The starting design is an 88-residue minibinder set against a TusA family sulfurtransferase from Nitrospirota.

Target: MGNDMKVDKTLDIKGLSAQRLKEVTQEILNMMAKGQILRVIADNAETDMAISMVCEHLGCRLLSMEQDGGVVCLTIMK

Starting design: SKRRIAFIDLILSPSLNLKEIVAIYRQVRDLVSKQSPKLRIRLNLKDSEYIGGESYIRIYAPNLAEALELLKAIKKIGLKGVEIKINQ

The binder's second strand pairs with the target's strand through backbone hydrogen bonds from I41, L43 and L45. Its first helix lies alongside, presenting R26 and R29 to an acidic target patch at E46 and D48. All structures and changes in binding described here are computed, not measured. Residues belong to the binder unless assigned to the target.

Trial 1 pairs L39F, at a loop residue grazing target Q67, with A73G, in the second helix and without steady target contact. The predicted outcome is a large loss of binding. No reliable pose emerges; glycine may destabilize the helix, although neither substitution is tested alone.

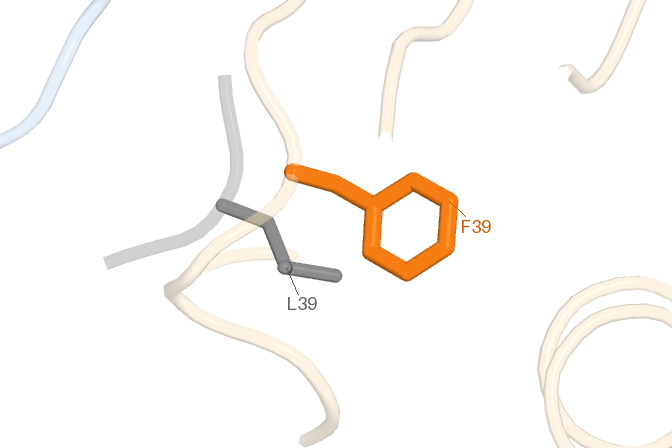
L39F, with no target residue near enough to draw; close-ups show old side chains in gray, new ones in orange and target residues in blue. Dashes in these pictures mark polar contacts in a single prediction; the description keeps to bonds found in a majority of the models.

Trial 2 evaluates L18F in the first helix with the loop substitutions K38Q and L39M. The old residues only brush the target, at L62, D68/G69 and Q67 respectively. The result is a tighter predicted binder than the start and becomes the current lead. F18 rests against target S52 and L62, plausibly filling space that leucine leaves open, while the loop residues remain peripheral.

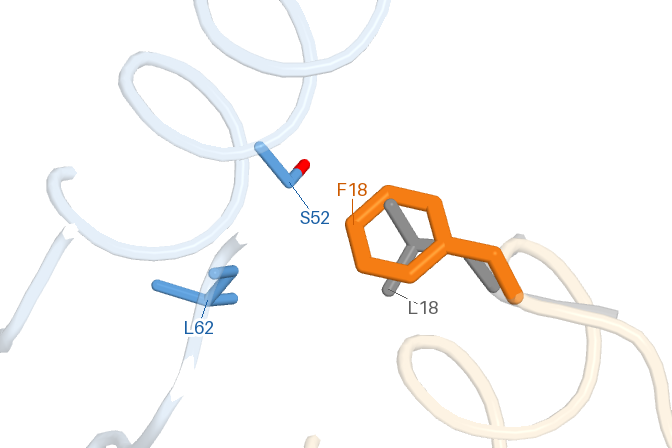
L18F with target S52 and L62.

Trial 3 combines F18G, removing that ring, with R29V. R29 pairs with target D48, hydrogen-bonds to the target's A45 backbone and lies against its Q67. Swapped into the current lead, these changes severely impair predicted binding. The model finds no dependable pose, probably because two helix anchors disappear together.

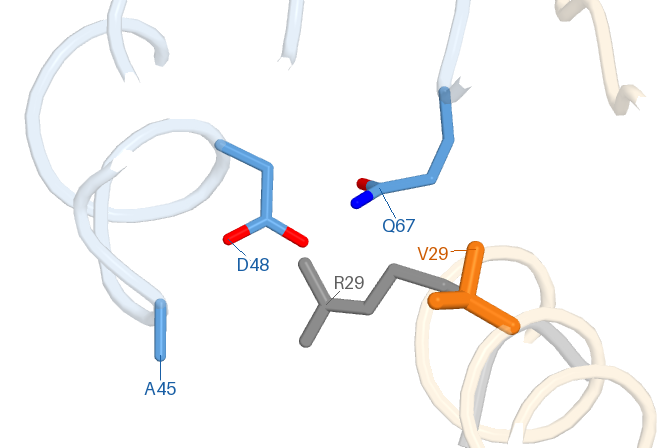
R29V with target A45, D48 and Q67.

Trial 4 makes R42T on the pairing strand, where arginine forms a salt bridge with target E66 and a hydrogen bond with target N3. Versus the current lead, it is predicted to bind worse. Threonine still touches target E66 but makes neither polar interaction, suggesting a need for length and charge.

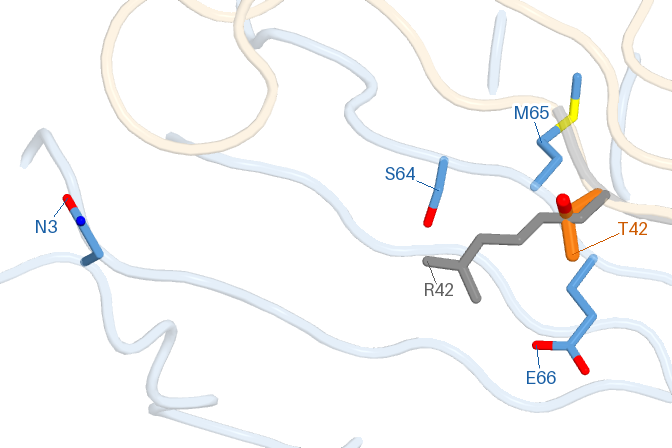
R42T with target N3, S64, M65 and E66.

Trial 5 introduces K19R, at a helix residue lying against target E56, and M39F, at one skimming target Q67 and G69. The pair is predicted to be beneficial and is carried forward. R19 only grazes target E56, F39 has no steady contact, and Y50 gains packing on target I37. These contacts do not clearly explain the gain.

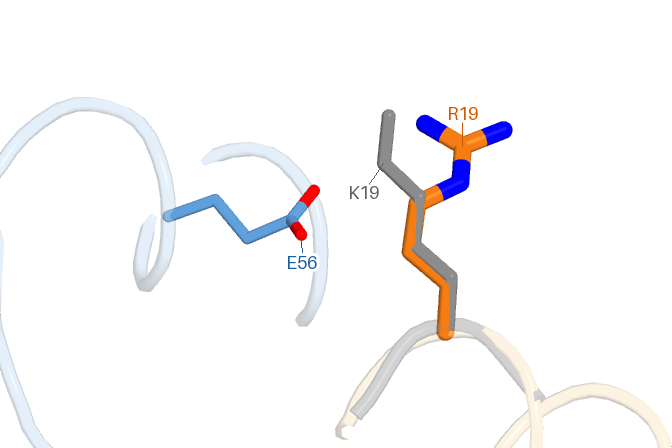
K19R with target E56.

Trial 6 tests S33Y, R42K and L45A. Helix residue S33 brushes target Q67, R42 pairs with target E66, and L45 rests on target L62. Incorporating all three is expected to reduce affinity. Y33 adds packing on target Q67, but K42 loses the salt bridge and A45 keeps only its backbone bond to target L63. Either loss could be responsible.

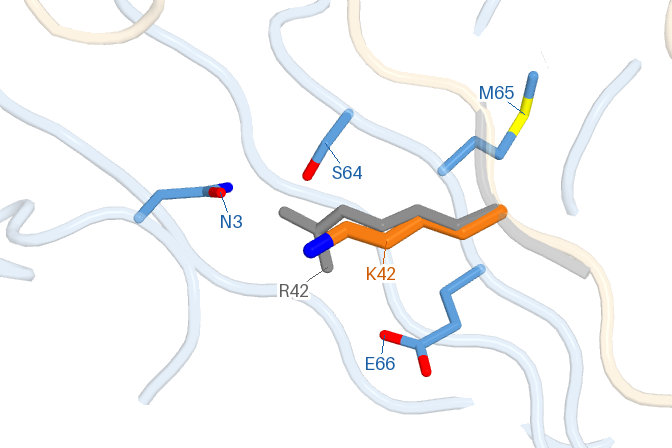
R42K with target N3, S64, M65 and E66.

Trial 7 combines R29I, L43I and L45W, replacing a partner of target D48 and the leucines that cover target M65 and L62. The computed outcome is a large loss of binding. No credible pose remains; the missing charge or crowding by tryptophan could account for this.

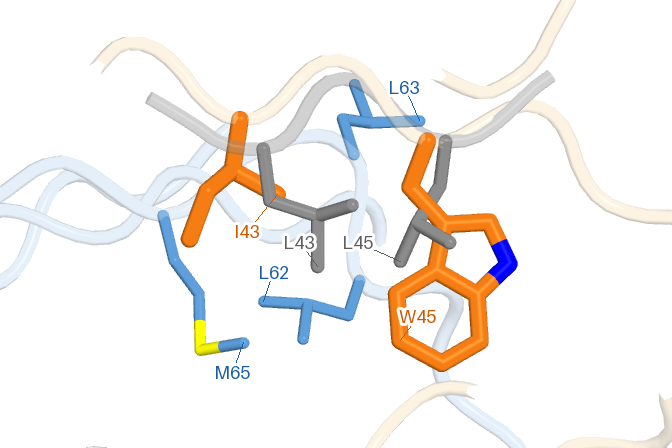
L45W and L43I with target L62, L63 and M65.

Trial 8 examines R26Y with L43I. R26 forms salt bridges with target E46 and D48 and touches target M49, while L43 covers target M65. The variant is a looser predicted binder than the current lead. Y26 retains only the methionine contact, whereas I43 keeps leucine's contacts, so the lost charge pairing is the likelier cause.

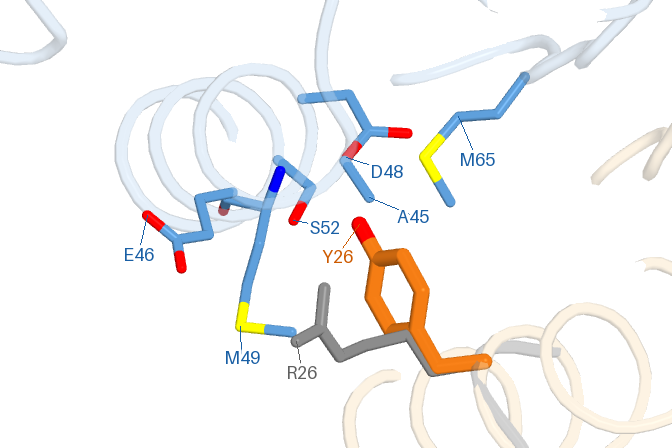
R26Y with target E46, D48, M49 and their neighbors.

Trial 9 makes R19I and S33D, at helix positions lightly touching target E56 and Q67 respectively. Swapped into the current lead, they sharply impair modelled binding. I19 packs against target E56 and D33 hydrogen-bonds to target Q67, yet Y50 and I51 lose contacts. Both substitutions make the binder more negative, which may suit this acidic surface poorly.

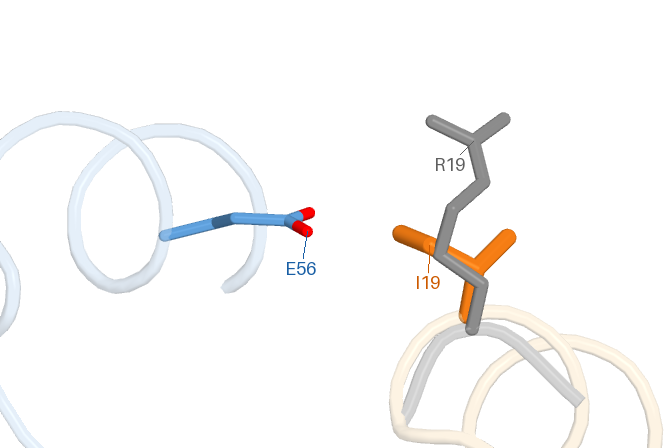
R19I with target E56.

Trial 10 combines R19P, R26M and D47E. The arginines face target E56 and E46/D48, and loop residue D47 pairs with target R61. Versus the current lead, the variant is predicted to bind far worse. It has no reliable pose, perhaps because proline distorts the helix while methionine cannot form salt bridges.

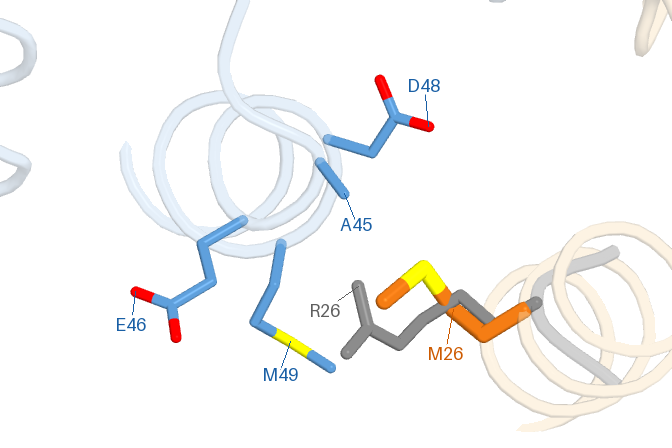
R26M with target A45, E46, D48 and M49.

Trial 11 makes R40K, at a strand residue that pairs with target E66 and lies against target D68. The substitution is predicted to be beneficial and joins the current lead. Lysine preserves both interactions, while V22 gains packing on target M65 and I51 loses contact with target L63. A subtle reseating of the helix may explain the gain.

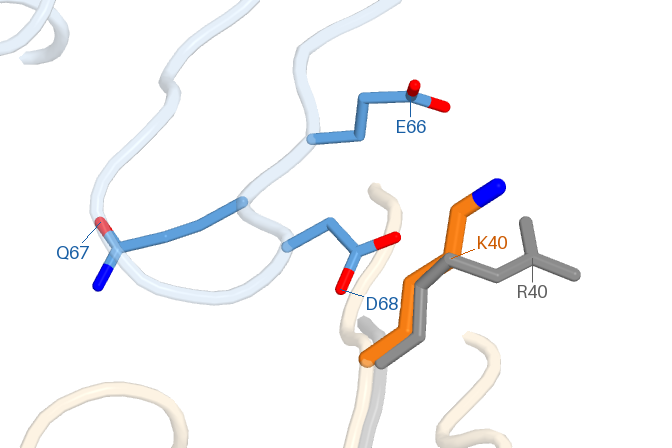
R40K with target E66, Q67 and D68.

Trial 12 tests S33P, F39Y and I41L around target Q67, which S33 and F39 graze and I41 both packs against and hydrogen-bonds to. Incorporating them is expected to reduce affinity. L41 keeps only the backbone bond, P33 and Y39 have no steady contact, and K40 switches its salt bridge from target E66 to D68. Poorer packing or helix strain from proline may contribute.

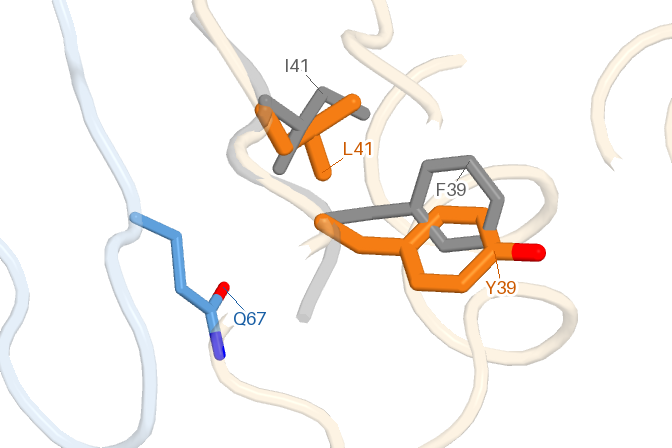
I41L and F39Y with target Q67.

Trial 13 makes L43N, where leucine meets target M65 through both backbone and side chain. The predicted outcome is a loss of binding. The pose shifts: N43 makes its backbone bond to target Q67 instead, and F18 leaves target S52 and E56. Leucine's nonpolar packing apparently helps hold the strands in register.

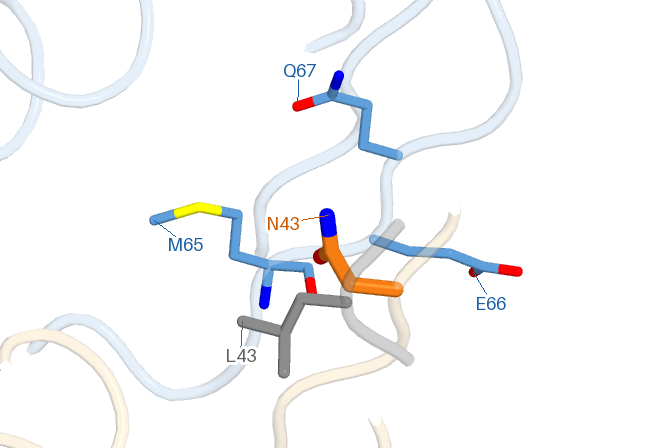
L43N with target M65, E66 and Q67.

Trial 14 evaluates L43V at the same contact with target M65. The result is a far looser predicted binder than the current lead. No dependable pose is found. Valine is nonpolar and suits strands, so its shorter reach is the more probable problem.

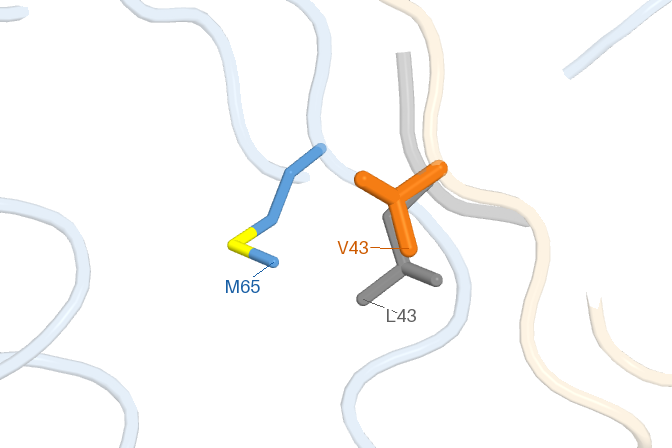
L43V with target M65.

Trial 15 pairs R3V, at a loop residue without steady target contact, with N44D, at a strand residue brushing target L63 and S64. Swapped into the current lead, they boost predicted binding and are kept. Contacts at both positions are unchanged and leave the gain unexplained.

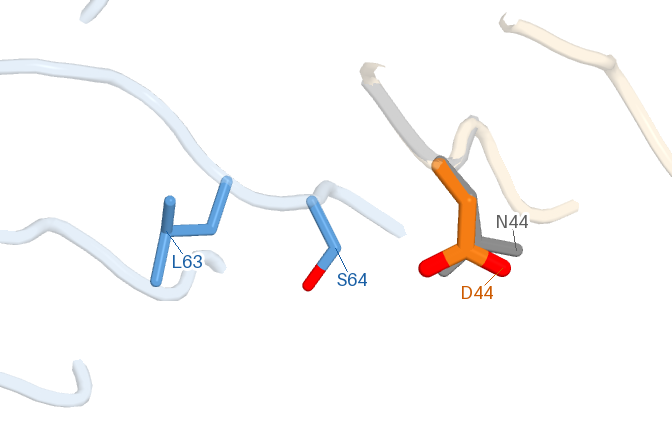
N44D with target L63 and S64.

Trial 16 alters the first helix with F18S, V22Y and Y25F. On the target, F18 covers S52, E56 and L62, V22 touches S52 and M65, and Y25 touches D48 and M65. Versus the current lead, the variant is predicted to bind worse. Y22 reaches target L62, but S18 disengages, F25 leaves target D48, and R26 loses its salt bridge to target E46. The added ring seemingly cannot offset these losses.

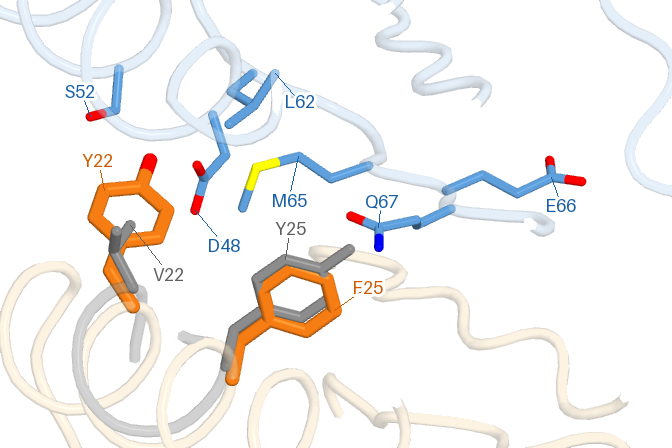
V22Y and Y25F with target D48, S52, L62 and M65.

Trial 17 combines R19I, S33N and L45D. R19 now forms a salt bridge with target E56, S33 grazes target Q67, and L45 rests on target L62. The set is predicted to be strongly detrimental. N33 hydrogen-bonds to target Q67 and D45 pairs with target R61, but the position 19 salt bridge and position 45 packing on target L62 vanish, which probably outweighs the new bonds.

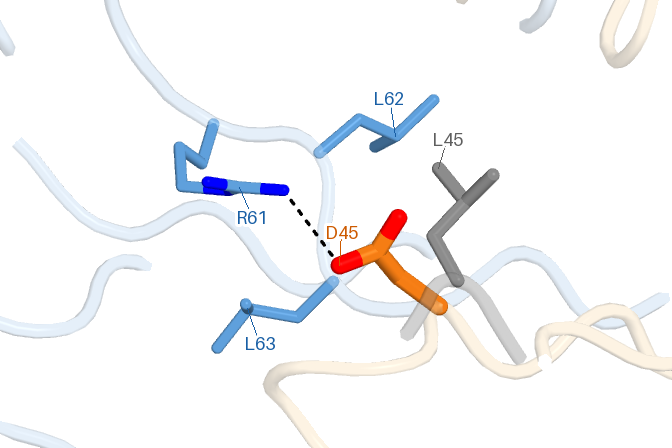
L45D with target R61, L62 and L63.

Trial 18 pairs F18L, at the ring covering target S52, E56 and L62, with D47G, at a residue now only brushing target R61. Incorporating them is expected to reduce affinity. L18 touches only target E56 and G47 has no steady contact. The smaller footprint at 18 is a plausible cause, although glycine may also loosen the loop.

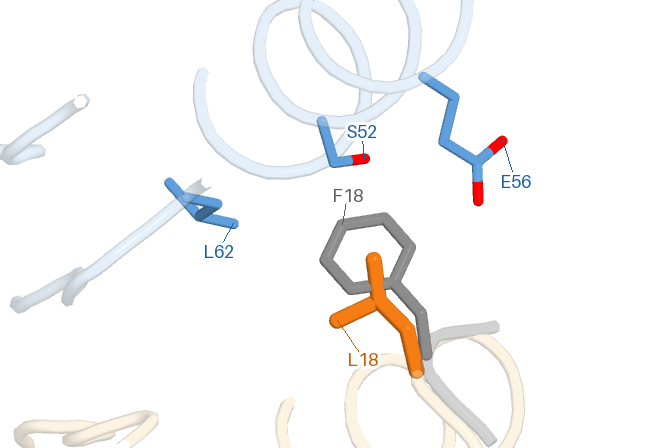
F18L with target S52, E56 and L62.

The best design is that of trial 15, carrying R3V, L18F, K19R, K38Q, L39F, R40K and N44D. It is predicted to bind far better than the start, with a confidently modelled interface.

Final design: SKVRIAFIDLILSPSLNFREIVAIYRQVRDLVSKQSPQFKIRLDLKDSEYIGGESYIRIYAPNLAEALELLKAIKKIGLKGVEIKINQ

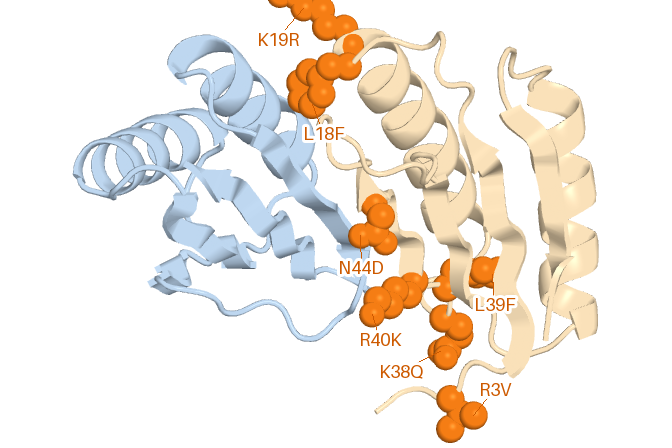
The final complex, with the target in pale blue, the binder in pale orange and side chains differing from the start as orange spheres.

Against this target, the predictions favor a strand that pairs with target L63, M65 and Q67 through L45, L43 and I41, with full-sized nonpolar side chains. The evidence is clearest for leucine at 43. On the neighboring helix, they favor phenylalanine at 18 over target S52 and L62, with V22 and Y25 covering target M65.

They also favor positive charge opposite the target's acidic residues: R19 at E56, R26 at E46 and D48, R29 at D48, and K40 and R42 at E66. Only the preferences at 40, 42 and 43 rest on single substitutions; the others are inferred from combinations. The changes to avoid appear to be removing these charges, shrinking the nonpolar anchors, placing proline or glycine in the helices, and trading established contacts for new polar bonds at the edge.